# A nanobody against TVG1140833

The target is the TVG1140833 protein from Thermoplasma, or possibly one domain of it.

Target sequence: MHSCKVVSVKGREMVVKLDGLMNIHTKVYDSKGQKIGYLIKVMGPVDESYGLVSLDKPDLQEDEIYIN

Starting nanobody (VHH), numbered sequentially along the chain: QVQLVESGGGVVQPGRSLRLSCAASGSIFNLDDIGWYRQAPGKQRELVASIDVGDGSTNYADSVKGRFTISRDNSKNTMYLQMNSLKPEDTAVYYCYADEPREDDYGILYSDKYWGQGTQVTVSS

Predicted structure:
Amino acid sequence: MHSCKVVSVKGREMVVKLDGLMNIHTKVYDSKGQKIGYLIKVMGPVDESYGLVSLDKPDLQEDEIYIN
Amino acid sequence: QVQLVESGGGVVQPGRSLRLSCAASGSIFNLDDIGWYRQAPGKQRELVASIDVGDGSTNYADSVKGRFTISRDNSKNTMYLQMNSLKPEDTAVYYCYADEPREDDYGILYSDKYWGQGTQVTVSS
């Protein structure tokens, strides 16, 4: 699992900073191992990429999330 | 639509074991995650254990690692939680759950969580 910093959250949309190539539709987890959403888009150049996460519940308040 | 029914709860002494079952009345092959949460009186519901349906990997809360084992029998649409070395702190209502993937009107992936009715586990001397 890769730890990713949360950049912003609005409703069911969360932007995270990615540290490498990630597969679209992979599951996203919190620090307690709870599944919280899916990675649905990768944006930006490979060395400064961001992910758009679709959250299962709105307005999640996390500083970091985990992607396989 | 998945319906989940738990069984196997009860009152036991510390150090004893219980096995919870969760029967599903529907297809579990289209699910993302399945597993168990628990909720003690006055506390928030917390994840206990989960199985990734796709790759079979398991995850456990730190408080239960080494004592609890989650498993499933796909031929019976049934999931199990083996709870060994039970402690008073394990006293809670245990819920099985399933995450079902969905798409919204724009084709965006998310999931809905389905819950069983809960089964009480009480560990007391």

All structures and binding effects described here are predicted by computation, not measured.

## The CDR3 edge and the target's lysines

Following Y110W, the complex is predicted to be about as stable as with the starting design, which remains the running best. Tyr110, in the binder's CDR3, only grazes target Arg12, Tyr38 and Ser54 to Asp56, and tryptophan does the same. Elsewhere, binder Asp32 gains a salt bridge to target Lys27 while binder Ser111 loses a hydrogen bond to target Asp56. The larger ring apparently finds nothing more to hold.

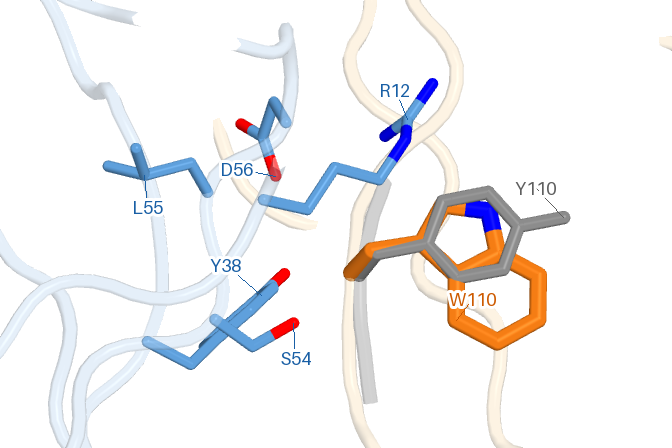
Y110W beside target Arg12, Tyr38, Ser54, Leu55 and Asp56, with the old side chain gray, the new one orange and target residues blue. Dashes in these pictures mark polar contacts in a single prediction; the discussion ignores those that don't recur across predictions.

The binder is changed by N59L/Y110M/S111F. What follows for predicted binding is severe impairment, with no reliable placement on the target. Asn59 in CDR2 and Tyr110 make only glancing contact in the running best, whereas Ser111 hydrogen-bonds to target Lys35 and Asp56 and rests against target Tyr38. Replacing that small hydroxyl with a bulky ring is the likeliest cause, though it is not tested alone.

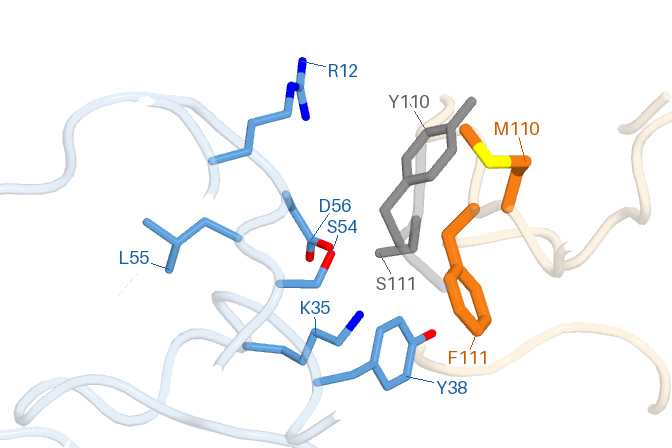
S111F and Y110M, laid onto the earlier pose, near target Lys35, Tyr38 and Asp56.

The binder is altered by D33E. Its modelled grip is thereby kept much as it was, and the change is not retained. Asp33, in CDR1, forms a salt bridge with target Lys27; the longer glutamate merely brushes target Lys27, Tyr29 and Lys35. That bridge seems dispensable, perhaps because binder Asp52 also pairs with Lys27.

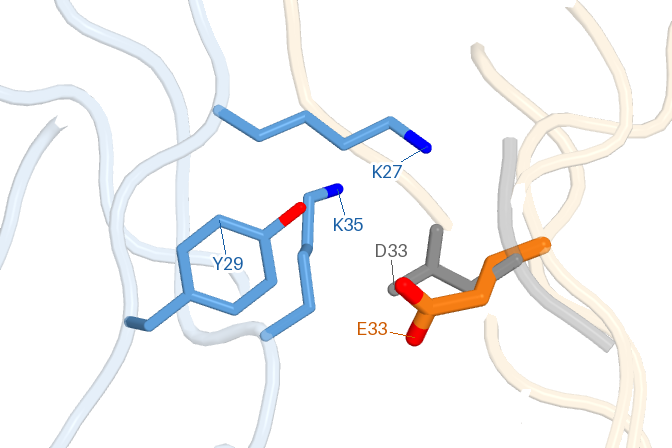
D33E beside target Lys27, Tyr29 and Lys35.

Carrying D32Y, the binder is expected to bind far worse than the running best. Asp32, also in CDR1, lies against target Lys27 and Tyr38, hydrogen-bonds to both and pairs with the charge of target Lys35. The mutant has no dependable pose. Tyrosine removes a negative charge between lysines and adds bulk, and either could be responsible.

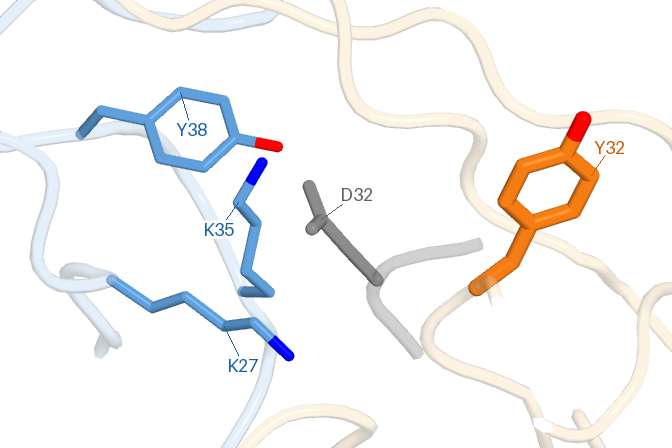
D32Y, laid onto the earlier pose, with target Lys27, Lys35 and Tyr38.

The effect of S111R on predicted binding, judged against the running best, is a large reduction. No convincing complex emerges. Arginine could in principle pair with target Asp56, but it puts a long, positive side chain where serine hydrogen-bonds to target Lys35. As with phenylalanine, the space may simply be too small.

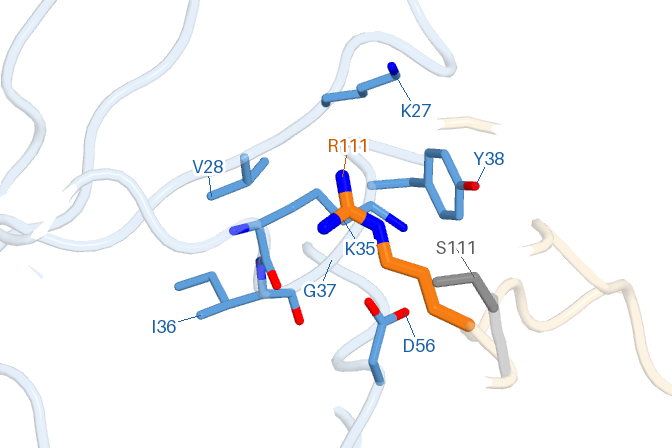
S111R, laid onto the earlier pose, among target residues including Lys35, Tyr38 and Asp56.

Following D99N/Y110H, the modelled complex is about equally stable, so the running best stands. Both CDR3 positions stay peripheral: the binder's residue 99 skims target Lys35 with or without its charge, and histidine keeps the faint contacts of Tyr110. Binder Asp52 gains a hydrogen bond to target Tyr29, while binder Asp33 loses its salt bridge, again at no evident cost.

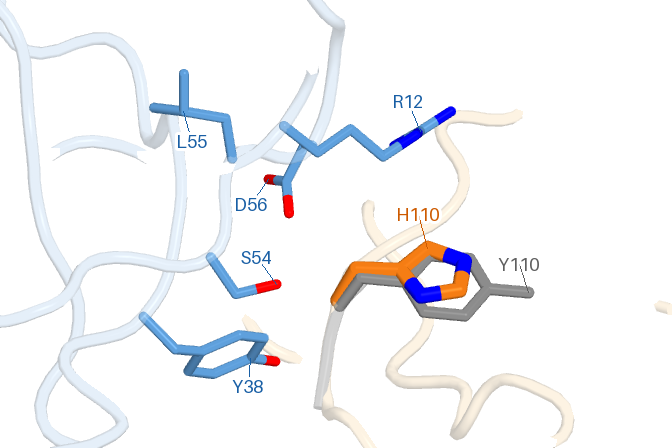
Y110H beside target Arg12, Tyr38, Ser54, Leu55 and Asp56.

## The surface around target Lys27 and Tyr38

The binder is changed by D52Y. What follows for computed binding is impairment, and the mutant's position on the target becomes uncertain. Asp52, in CDR2, forms a salt bridge with target Lys27 that a neutral ring cannot replace. This partner of the lysine appears to matter more than binder Asp33 does.

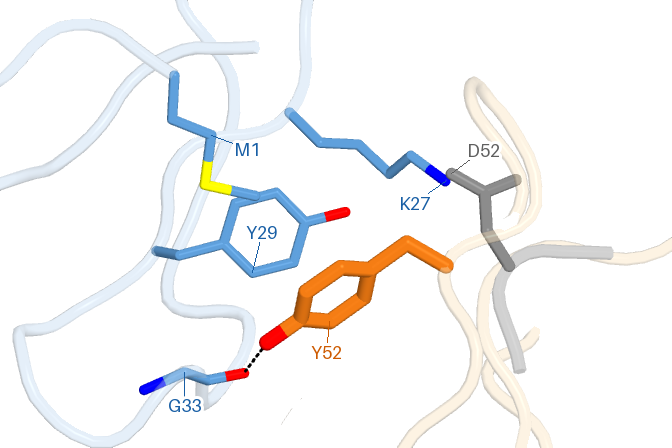
D52Y with target Met1, Lys27, Tyr29 and Gly33.

The binder is altered by D33P. Its predicted grip is thereby tightened, and this mutant becomes the running best. Proline gives up the salt bridge to target Lys27 and packs against target Lys35. Binder Asp32 now pairs with Lys27, losing its bridge to Lys35 and its hydrogen bonds to Lys27 and Tyr38. Binder Asp52 gains a hydrogen bond to target Tyr29, and binder Asn59 gains one to the backbone of target Lys32. A lysine's hydrocarbon stem is a good surface for a nonpolar ring, and proline may also steady the loop.

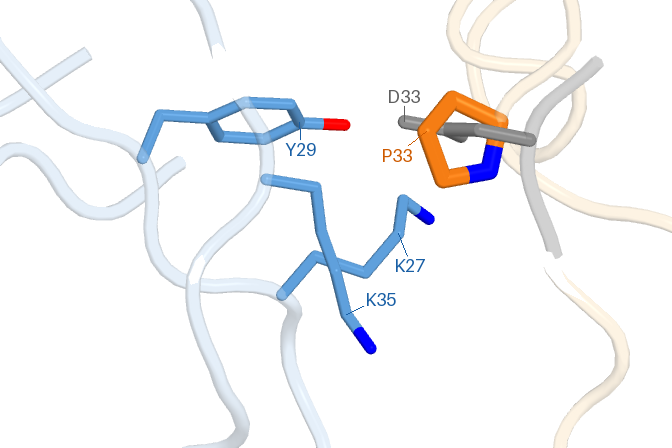
D33P beside target Lys27, Tyr29 and Lys35.

Carrying D55G/S111Y, the binder is predicted to bind far worse than the running best and finds no settled pose. Glycine removes the side chain of CDR2 Asp55, which hydrogen-bonds to target Asn68, and tyrosine displaces the serine that bonds to target Lys35 and Asp56. Either could contribute, but the result fits the pattern of other large residues at binder position 111.

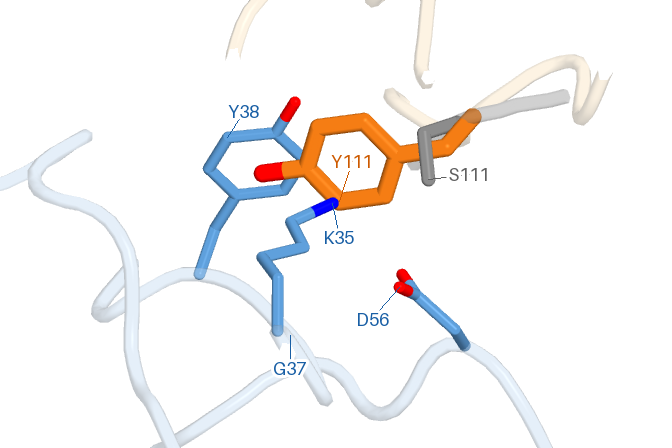
S111Y, laid onto the earlier pose, with target Lys35, Gly37, Tyr38 and Asp56.

The effect of L109V/Y110I on modelled binding is roughly neutral, and neither change is kept. Like Leu109, valine at this CDR3 position sits against target His25 and Tyr38, with a backbone hydrogen bond to target Ser54. Isoleucine at 110 remains marginal. Binder Asp99 and Pro101 gain packing against target Lys35 and Tyr38 respectively, without net benefit. A smaller aliphatic group seems sufficient at 109.

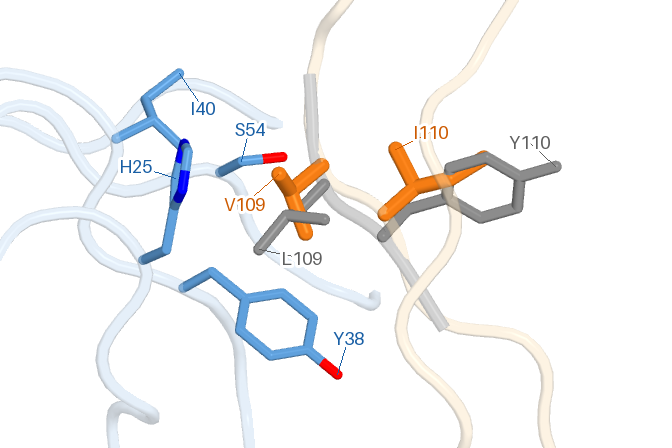
L109V and Y110I with target His25, Tyr38, Ile40 and Ser54.

Following D52S, the complex is predicted to be much less stable, with no trustworthy arrangement of the partners. In the running best, Asp52 combines its salt bridge to target Lys27 with hydrogen bonds to target Tyr29 and Asn68. Serine is polar but shorter and uncharged. Since both a small and a large neutral residue fare badly, the carboxylate itself is probably what counts.

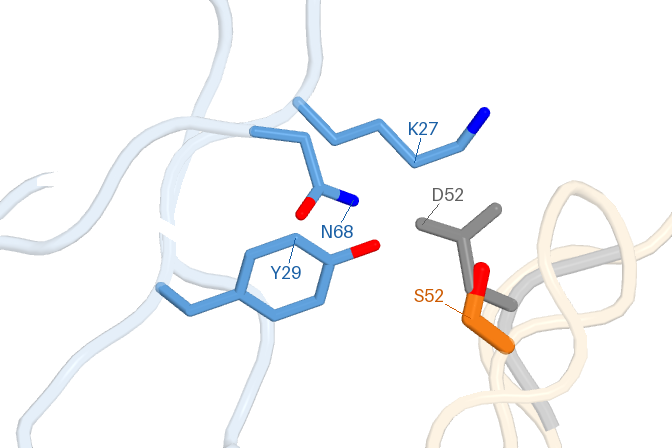
D52S with target Lys27, Tyr29 and Asn68.

The binder is changed by P101D/G107A/I108A, all in CDR3. What follows for expected binding is severe impairment, and the pose is no longer well defined. Ile108 packs against target Ile40, a hydrophobic contact that alanine would largely give up. Pro101 and Gly107 scarcely reach target Tyr38 and His25, but such residues often shape a loop, so the cause cannot be assigned.

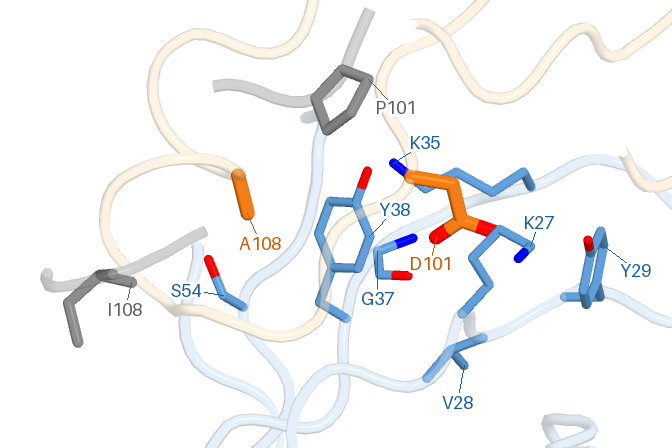
P101D and I108A, laid onto the earlier pose, with target residues including Lys27, Lys35 and Tyr38.

## CDR2 at the rim and CDR3 by target Asp56

The binder is altered by D55S/N59F. Its computed grip is thereby tightened, making this mutant the running best. Ser55 keeps the hydrogen bond to target Asn68, so that contact needs no charge. Phe59 exchanges a hydrogen bond to the backbone of target Lys32 for packing against Lys32 and neighbouring Gly33. Binder Asp52 and Ser111 also settle against target Tyr29 and Tyr38 respectively. A glycine leaves backbone exposed for a flat ring to cover, which may explain the gain, although the two changes are not separated.

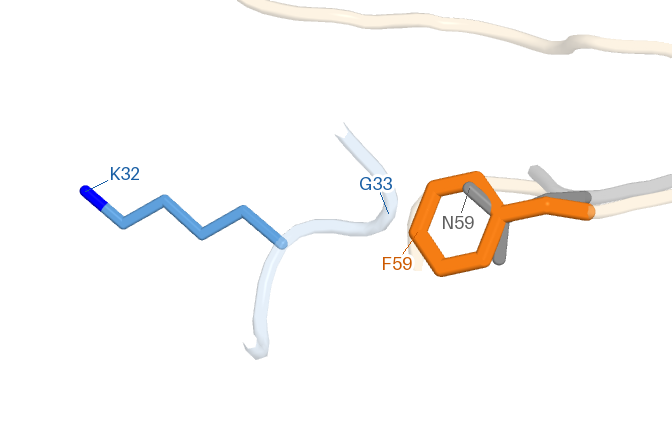
N59F beside target Lys32 and Gly33.

Carrying K113H, the binder is predicted to bind much like the running best, which stays in place. Lys113, in CDR3, packs against target Asp56 and forms a salt bridge with it, but also lies near the like charge of target Lys35. Histidine keeps the packing and sheds both attraction and repulsion, which may roughly cancel.

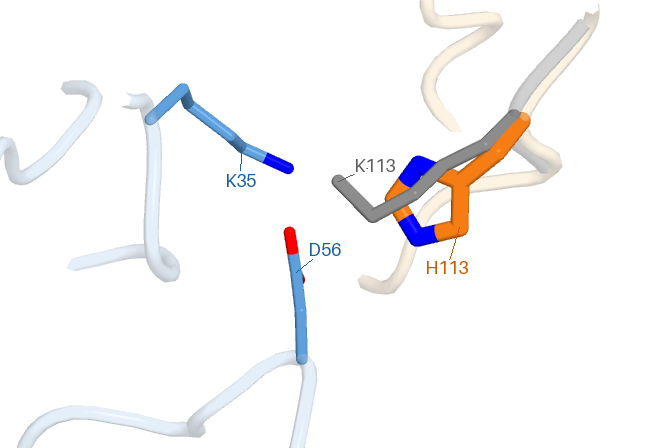
K113H with target Lys35 and Asp56.

## CDR1 and the patch at target His25, Tyr38 and Ile40

The effect of D32H/L109F on predicted binding, judged against the running best, is a large reduction, leaving no credible pose. Histidine removes the salt bridge between binder Asp32 and target Lys27, while phenylalanine may crowd the place Leu109 occupies against target His25 and Tyr38. The earlier result with D32Y makes position 32 a suspect, without clearing 109.

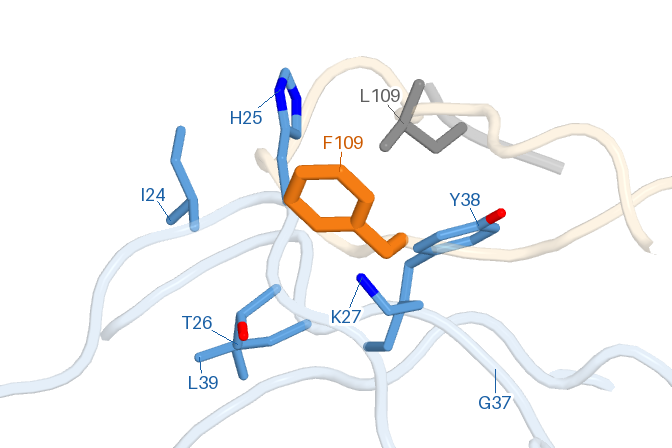
L109F, laid onto the earlier pose, among target residues including His25, Lys27 and Tyr38.

Following F29S/D99E/L109P, the modelled complex is more stable, and this mutant becomes the running best. Pro109 keeps leucine's packing against target His25 and Tyr38 and extends it to target Ile40. Glu99 packs and pairs with target Lys35, as Asp99 does by this stage, and likewise lies near the negative target Asp56. Position 29, in the binder's CDR1, makes no consistent contact before or after. The gain comes despite lost hydrogen bonds from binder Tyr37 to target Gln34 and from binder Ser111 to target Asp56. Proline's wider contact is a plausible reason, but no mutant isolates it.

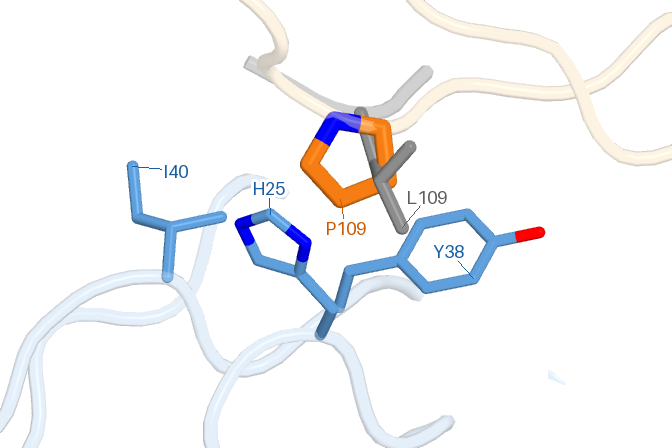
L109P with target His25, Tyr38 and Ile40.

The binder is changed by Y110V. What follows for predicted binding is essentially no net effect, and tyrosine stays. Valine, like tyrosine, only skims target Tyr38. With tryptophan, histidine and isoleucine also tolerated, this side chain appears to contribute little.

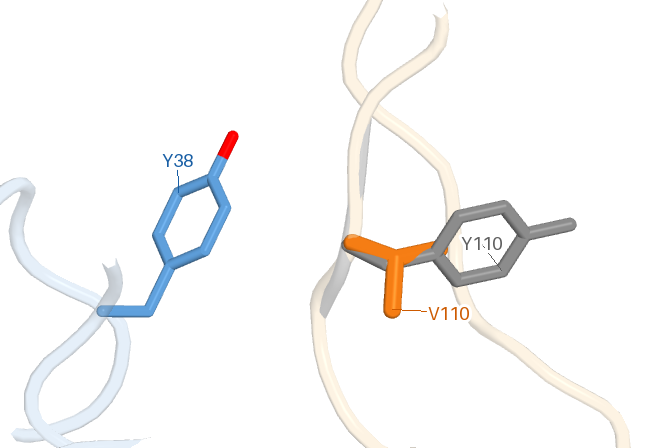
Y110V beside target Tyr38.

The binder is altered by D52G/E99D/G107S. Its computed grip is thereby greatly loosened, and no reliable pose remains. Glycine strips away the side chain with which Asp52 engages target Lys27, Tyr29 and Asn68. Aspartate at 99 has already served against target Lys35, so position 52 is the stronger suspect, though serine at 107, near target His25, may also disturb CDR3.

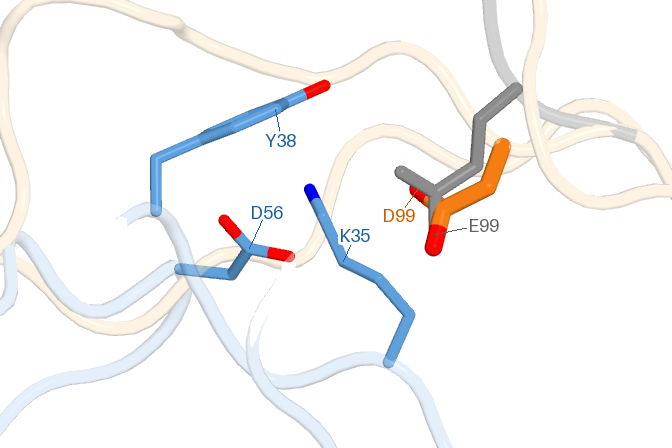
E99D, laid onto the earlier pose, with target Lys35, Tyr38 and Asp56.

Carrying D32G/P109L, the binder is expected to bind far worse than the running best, and its placement is unresolved. Glycine removes the packing and salt bridge of Asp32 at target Lys27. Leucine replaces the proline that reaches target Ile40, but earlier designs accommodate it, so losing the aspartate probably does more of the harm.

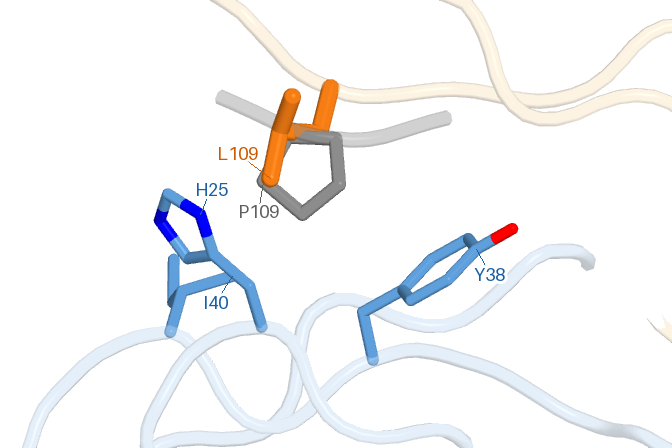
P109L, laid onto the earlier pose, with target His25, Tyr38 and Ile40.

## What the target favors

The best design overall carries F29S/D33P/D55S/N59F/D99E/L109P. It is predicted to bind far better than the starting design, through a confidently modelled interface.

Final sequence: QVQLVESGGGVVQPGRSLRLSCAASGSISNLDPIGWYRQAPGKQRELVASIDVGSGSTFYADSVKGRFTISRDNSKNTMYLQMNSLKPEDTAVYYCYAEEPREDDYGIPYSDKYWGQGTQVTVSS

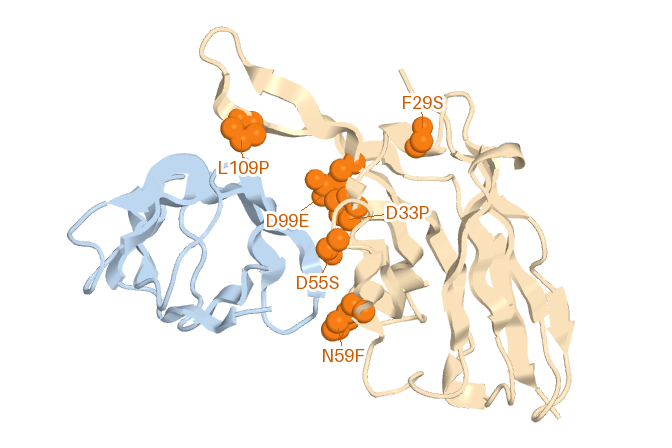
The final complex, with the target pale blue, the binder pale orange and side chains that differ from the start as orange spheres.

The predictions favor aspartates at binder positions 32 and 52, both paired with target Lys27, with Asp52 also hydrogen-bonding to target Tyr29 and Asn68. Target Lys35 takes a mixed set of partners: packing from binder Pro33, a salt bridge from Glu99 and a hydrogen bond from the small Ser111.

Around this polar centre, the models favor nonpolar contact. Binder Ile108 and the compact Pro109 cover the patch formed by target His25, Tyr38 and Ile40, while binder Phe59 and framework Leu47 lie across target Lys32 to Gln34. Of the retained changes, only D33P shows its predicted benefit alone. Binder position 110 is permissive, and 113 accepts lysine or histidine against target Asp56.

The predictions argue against replacing Asp32 or Asp52 with neutral residues and against bulk at 111. Less certainly, they discourage an aromatic ring at 109 and changing Pro101, Gly107 and Ile108 together.